# Substitutions in an antibody against a DinB superfamily protein

The target is a DinB superfamily protein from Pseudonocardiales, possibly a single domain of it, and the binder is an antibody Fv. All structures and outcomes here are computed, not measured.

Target sequence: MGDDDVDLPEPPSAKAITALLREARSLSRRADKLSSTAAAVDDPTTQQLTAEACASMEQLVHHLMLLERQAQRGERSADRRR

Starting design: VH: QVQLQESGPGLVKPSETLSLTCTVSGGSVDTSDYYWGWIRQPPGKGLEWIGSIDGSDYIKYNPSLKSRVTISVDTSKNQFSLKMNSMTAADTAVYYCARIDFDLSRGEKLQLILYFDYWGQGTLVTVSS VL: QSALTQPPSVSGAPGQRVAISCTGSSANTGEINPVHWYQQLPRTAPKLLIYGGNIRPSGVPDRFSGSQSGTSASLVITGLQPEDEADYFCQSYDPSARAQVFGTGTKVTVL

Numbering is sequential along each chain. H: and L: mark the antibody's heavy and light chains, and unprefixed residues belong to the target.

The starting design sits on a helical surface, mostly through its heavy chain. CDR-H2 faces Arg25, Ser28, Arg29 and Asp32, while CDR-H3 covers His62, Met65 and Leu66. CDR-H1 reaches His62, Glu68 and Arg69, and CDR-L3 touches Ser35 and Glu58. Each round is compared with the parent sequence, the best design up to that point.

## Round 1: H:aspartate 103 to asparagine

H:Asp103, in CDR-H3, only grazes Leu66. What does removing its charge do to affinity?

Result: No discernible effect is predicted, and the parent sequence stays. H:Asn103 packs against Leu66, but this peripheral contact apparently adds little.

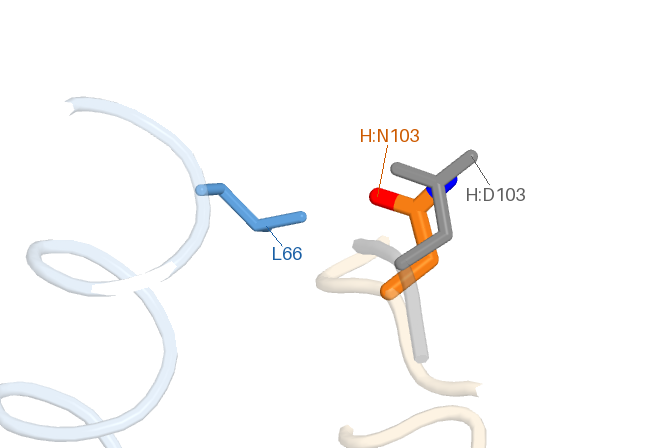
H:aspartate 103 to asparagine, with the old side chain gray, the new one orange and the target's Leu66 blue. Each close-up shows one of several predicted models, with close polar atoms joined by dashes; some don't hold up in repeat predictions, and the text doesn't count them.

## Round 2: H:serine 56 to arginine

H:Ser56 rests against Arg25, and its backbone hydrogen-bonds to Arg29. Can I order this substitution without losing binding?

Result: Yes, predicted binding improves, and H:Arg56 is carried forward. It packs on Arg25 without the Arg29 bond, while H:Ser32 gains a hydrogen bond to Arg25. Arginines can stack despite their like charges, which may help here.

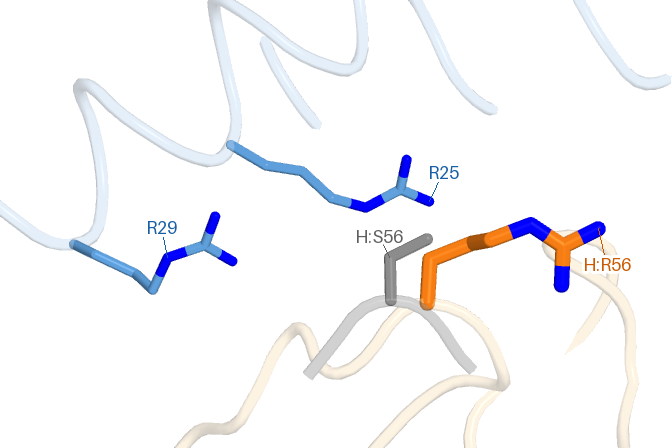
H:serine 56 to arginine, beside Arg25 and Arg29.

## Round 3: H:tyrosine 34 to tryptophan and H:tyrosine 58 to aspartate

H:Tyr34 brushes Arg73. H:Tyr58 lies against Arg25, Ser28 and Val61, hydrogen-bonding to Ser28. What would you expect this pair to do to binding?

Result: Probably weaken it, so neither is kept. H:Trp34 makes no lasting contact. H:Asp58 forms a salt bridge with Arg25, but the ring's packing disappears, as does H:Lys60's bridge to Asp32. The new charge may not repay those losses, though either substitution could be responsible.

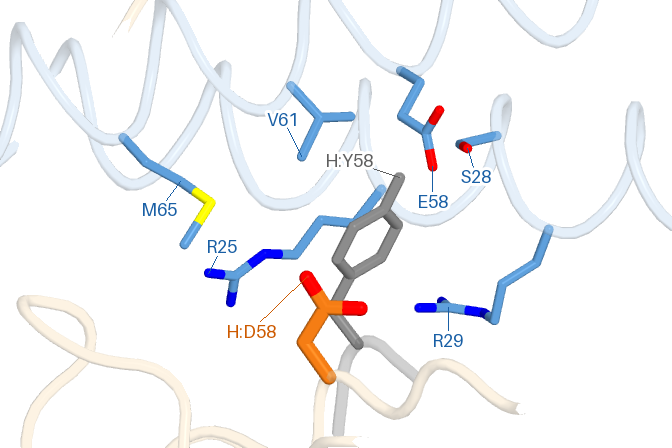
H:tyrosine 58 to aspartate, among Arg25, Ser28 and Val61.

## Round 4: L:threonine 29 to serine

L:Thr29, in CDR-L1, has no stable contact with the target. Does serine make the binder stick better?

Result: No, predicted binding stays roughly where it was, and the parent sequence stands. Serine also sits clear of the target, so the missing methyl group probably matters little.

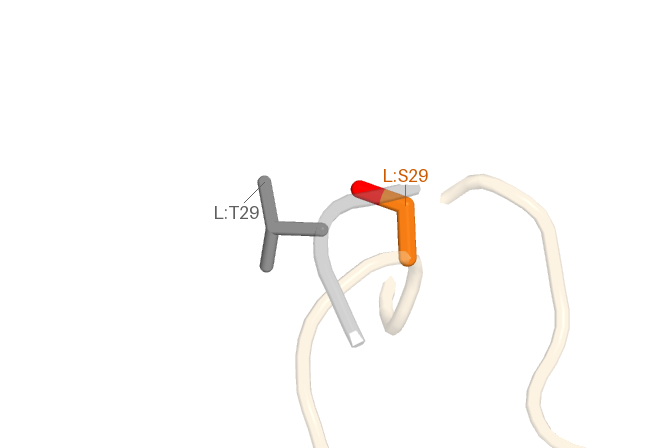
L:threonine 29 to serine, with the old binder overlaid on the new pose and no target residue close enough to draw.

## Round 5: H:aspartate 54 to leucine and H:aspartate 101 to tyrosine

H:Asp54 forms a salt bridge with Arg25 and touches Met65, while H:Asp101 pairs with Arg69. Would these substitutions hurt binding?

Result: Yes, they are predicted to hurt and are dropped. H:Leu54 keeps only the Met65 contact, and H:Tyr101 finds no steady partner. Leaving the arginines without their acidic partners is a likely cause, though the two effects cannot be separated.

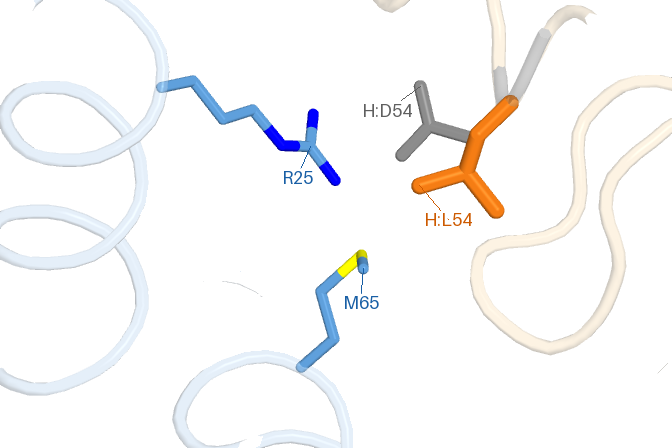
H:aspartate 54 to leucine, near Arg25 and Met65.

## Round 6: H:serine 32 to asparagine and L:tyrosine 93 to threonine

H:Ser32 hydrogen-bonds to Arg25, and L:Tyr93 to Glu58. How does this pair affect affinity?

Result: Predicted affinity decreases, so the parent sequence stays. H:Asn32 bonds to both Arg25 and Glu68, but L:Thr93 loses Glu58, presumably being too short. That loss may outweigh the gain, although neither substitution is tested alone.

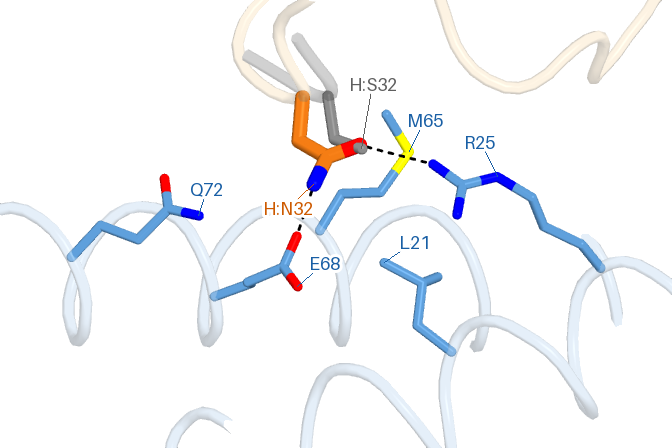
H:serine 32 to asparagine, near Arg25 and Glu68.

## Round 7: H:aspartate 33 to glycine and L:tyrosine 93 to histidine

H:Asp33 binds Arg69 through its backbone, and L:Tyr93 hydrogen-bonds to Glu58. Can I safely order these together?

Result: No, binding likely drops, and both are set aside. H:Gly33 preserves the backbone bond, but L:His93 scarcely reaches Glu58, and H:Arg56 stays near Arg25's like charge without packing on it. Weaker contacts or a more flexible loop could each contribute.

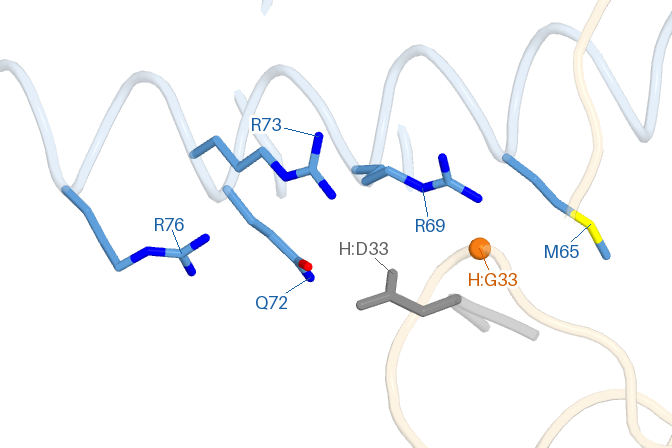
H:aspartate 33 to glycine, near Arg69, Gln72 and Arg73.

## Round 8: H:lysine 60 to glutamate

H:Lys60 forms salt bridges with Asp32 and Glu58. What, if anything, should reversing its charge do to binding?

Result: Probably weaken it, so lysine stays. The bridges vanish, H:Glu60 sits close to the negative Glu58, and H:Tyr58 loses its bond to Ser28. This acidic patch appears to prefer a positive partner.

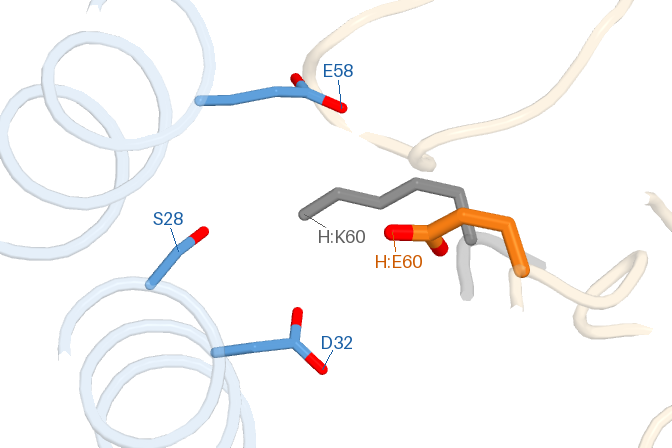
H:lysine 60 to glutamate, beside Ser28, Asp32 and Glu58.

## Round 9: H:aspartate 57 to glycine and H:tyrosine 58 to phenylalanine

The H:Asp57 backbone bonds to Arg29. H:Tyr58 packs on Arg25, Ser28 and Val61 and hydrogen-bonds to Ser28. Does this pair tighten binding?

Result: No, predicted binding worsens, and neither is kept. H:Phe58 retains the packing but has no hydroxyl for Ser28, while H:Gly57 lets go of Arg29. Either missing bond could matter.

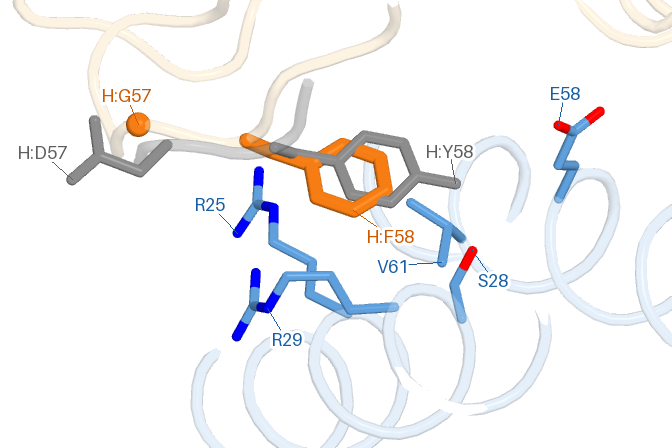
H:aspartate 57 to glycine and H:tyrosine 58 to phenylalanine, near Arg25, Ser28, Arg29 and Val61.

## Round 10: H:leucine 112 to glutamate

H:Leu112, in CDR-H3, leans on Gln59 and His62. Would glutamate hurt binding?

Result: Yes, it is predicted to hurt badly, so leucine stays. The variant cannot be placed reliably on the target, leaving its contacts unknown. Putting an acid into a packing position near Glu58 is plausibly costly.

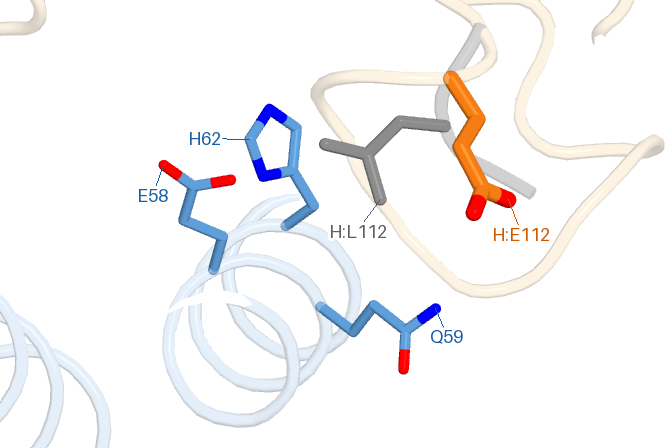
H:leucine 112 to glutamate, overlaid on the parent's pose beside Glu58, Gln59 and His62.

## Round 11: H:tyrosine 35 to threonine

H:Tyr35, in CDR-H1, packs against His62 and Met65 and hydrogen-bonds to His62. What does threonine do to affinity?

Result: Predicted affinity increases, and H:Thr35 joins the parent sequence. It makes only glancing contact with Met65, while H:Leu104 replaces H:Leu112 against Gln59. The contacts do not explain the gain, but a smaller residue may let neighboring loops settle better.

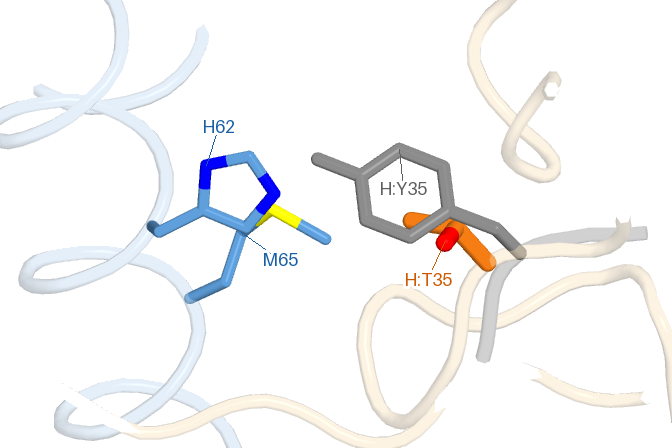
H:tyrosine 35 to threonine, beside His62 and Met65.

## Round 12: H:arginine 56 to tyrosine and H:tyrosine 58 to glycine

Both residues pack on Arg25. In the current parent, the H:Arg56 backbone also bonds to Arg29, and H:Tyr58 holds Ser28 and Val61. Can I order this pair without losing binding?

Result: No, binding likely drops, and the parent sequence stands. H:Tyr56 still packs on Arg25, but H:Gly58 hardly touches it, and the backbone bonds to Arg29 go. The space vacated by the ring at H:58 is a plausible cause, though not an isolated one.

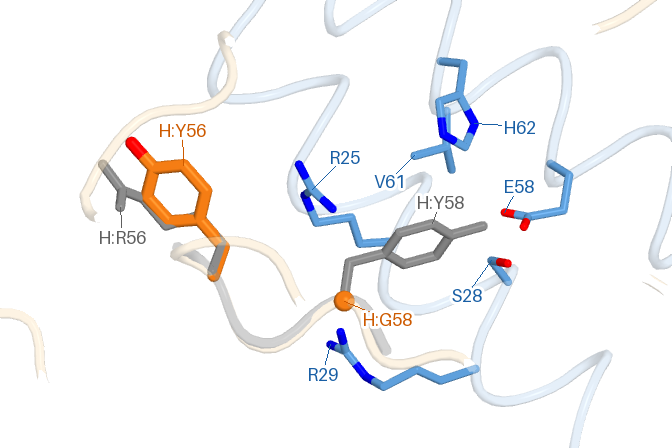
H:arginine 56 to tyrosine and H:tyrosine 58 to glycine, near Arg25, Ser28, Arg29 and Val61.

## Round 13: H:aspartate 33 to asparagine and H:tyrosine 115 to tryptophan

H:Asp33 makes a backbone hydrogen bond to Arg69, while H:Tyr115 has no regular target contact. What would you expect for binding?

Result: These probably strengthen it, and both are carried forward. H:Asn33 keeps the bond and adds packing on Arg69, and H:Thr35 settles onto Met65, although L:Tyr93 releases Glu58. H:Trp115 stays off the target but could act indirectly, so neither substitution gets sole credit.

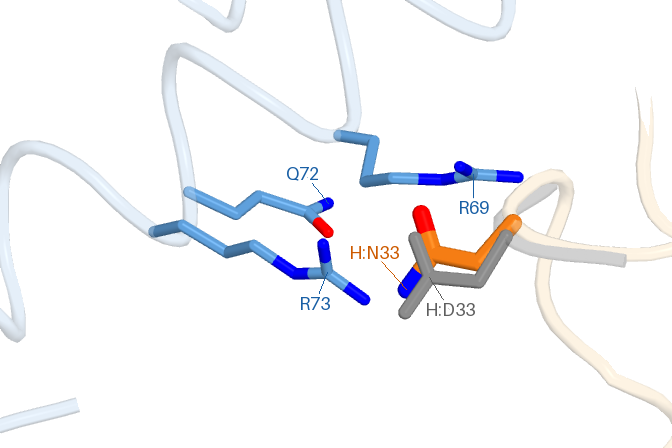
H:aspartate 33 to asparagine, beside Arg69, Gln72 and Arg73.

## Round 14: H:threonine 35 to tryptophan

H:Thr35 now packs on Met65. Does tryptophan make the binder stick better?

Result: No, predicted binding is much worse, so threonine stays. H:Trp35 recreates tyrosine's contacts with His62 and Met65, but H:Arg56 and H:Asp57 lose their backbone bonds to Arg29. Together with round 11, this suggests that bulk here disturbs the surrounding fit.

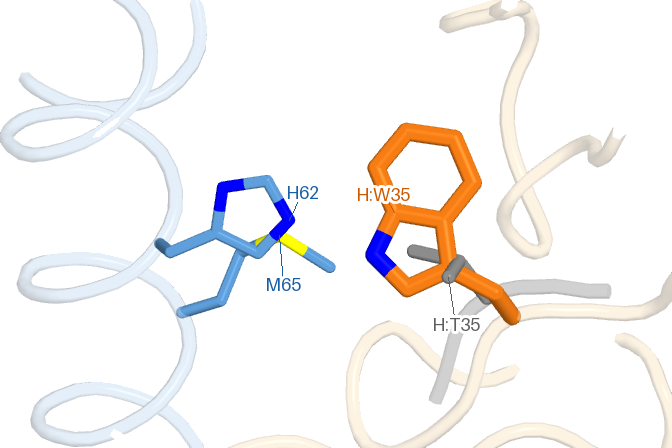
H:threonine 35 to tryptophan, beside His62 and Met65.

## Round 15: H:leucine 112 to methionine

H:Leu112 now lies against Glu58 and His62. Would methionine hurt binding?

Result: Yes, it is predicted to hurt, and leucine is retained. H:Met112 keeps those contacts and adds Gln59, but H:Leu110 loses its backbone bond to Gln59. Leucine's branched shape may position the loop better than the unbranched methionine or glutamate.

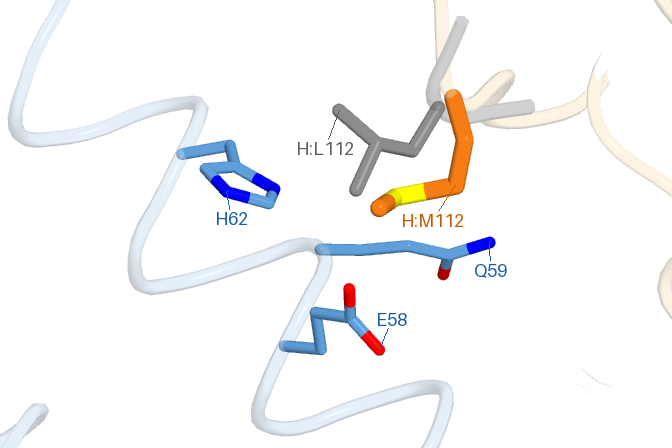
H:leucine 112 to methionine, beside Glu58, Gln59 and His62.

## Round 16: H:aspartate 54 to glutamate and H:leucine 110 to methionine

H:Asp54 pairs with Arg25 and touches Met65, while the H:Leu110 backbone bonds to Gln59. How does affinity respond?

Result: Predicted affinity decreases sharply, and both are dropped. H:Glu54 keeps aspartate's contacts, but H:Arg56 loses Arg25 and Arg29. H:Met110 trades Gln59 for packing on Glu52 and Ala55. Either longer side chain may displace its loop.

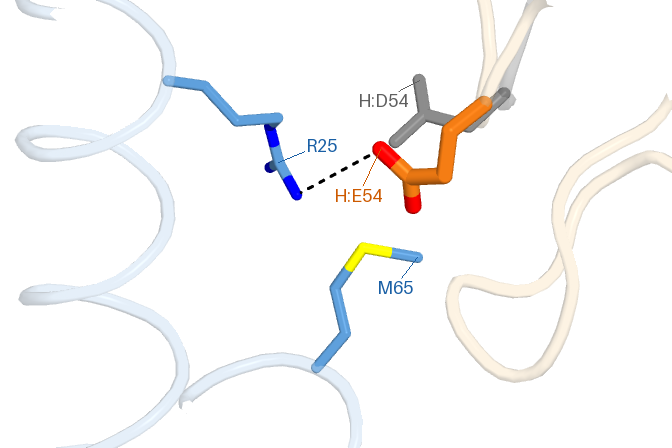
H:aspartate 54 to glutamate, near Arg25 and Met65.

## Round 17: H:phenylalanine 102 to leucine

H:Phe102, in CDR-H3, packs against His62, Met65 and Leu66. Can I order leucine here without losing binding?

Result: No, binding likely drops steeply, so phenylalanine stays. H:Leu102 touches the same residues, so no lost partner explains the fall. A broad aromatic ring may simply cover this largely nonpolar patch better.

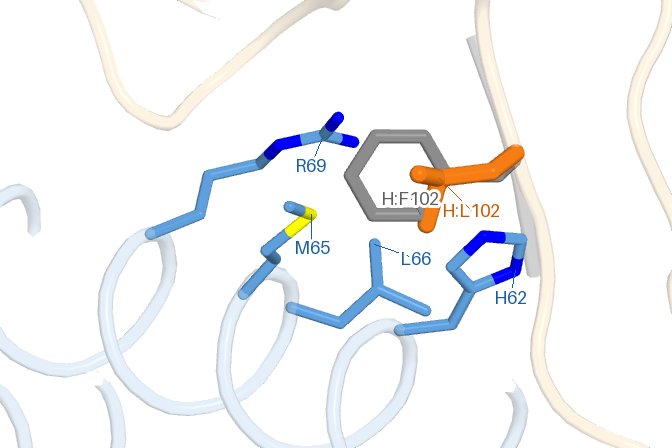
H:phenylalanine 102 to leucine, among His62, Met65, Leu66 and Arg69.

## The final design

The best design comes from round 13 and carries H:serine 56 to arginine, H:tyrosine 35 to threonine, H:aspartate 33 to asparagine and H:tyrosine 115 to tryptophan. It is predicted to bind far better than the starting design, with a confidently modelled interface.

Final sequence: VH: QVQLQESGPGLVKPSETLSLTCTVSGGSVDTSNYTWGWIRQPPGKGLEWIGSIDGRDYIKYNPSLKSRVTISVDTSKNQFSLKMNSMTAADTAVYYCARIDFDLSRGEKLQLILWFDYWGQGTLVTVSS VL: QSALTQPPSVSGAPGQRVAISCTGSSANTGEINPVHWYQQLPRTAPKLLIYGGNIRPSGVPDRFSGSQSGTSASLVITGLQPEDEADYFCQSYDPSARAQVFGTGTKVTVL

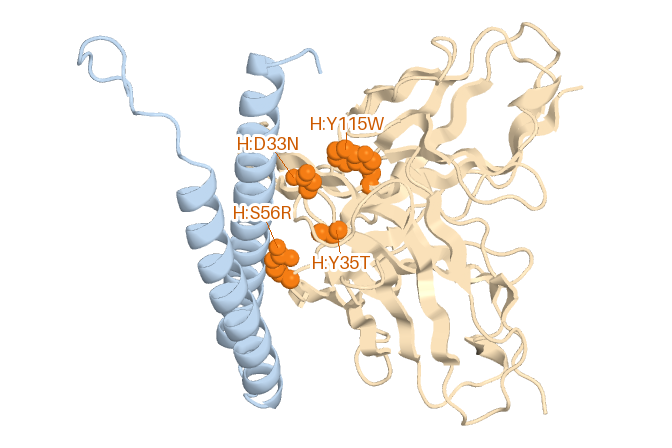
The final complex, with the target pale blue, the binder pale orange and side chains that differ from the start as orange spheres.

## What does this target want from a binder?

Around His62, Met65 and Leu66, the predictions favor an aromatic ring at H:102, leucine at H:112 and a small residue such as threonine at H:35. Toward Arg25, they favor arginine over serine at H:56, and beside Asp32 and Glu58, a positive side chain at H:60.

Evidence from paired substitutions is less certain. It supports keeping tyrosine at H:58 against Arg25, Ser28 and Val61, and aspartates at H:54 and H:101 opposite Arg25 and Arg69. It also favors H:Asn33, against Arg69, together with H:Trp115.

The predictions argue against acids at H:60 or H:112, bulky rings at H:35, and assuming that a similar side chain will fit as well just because it touches the same residues.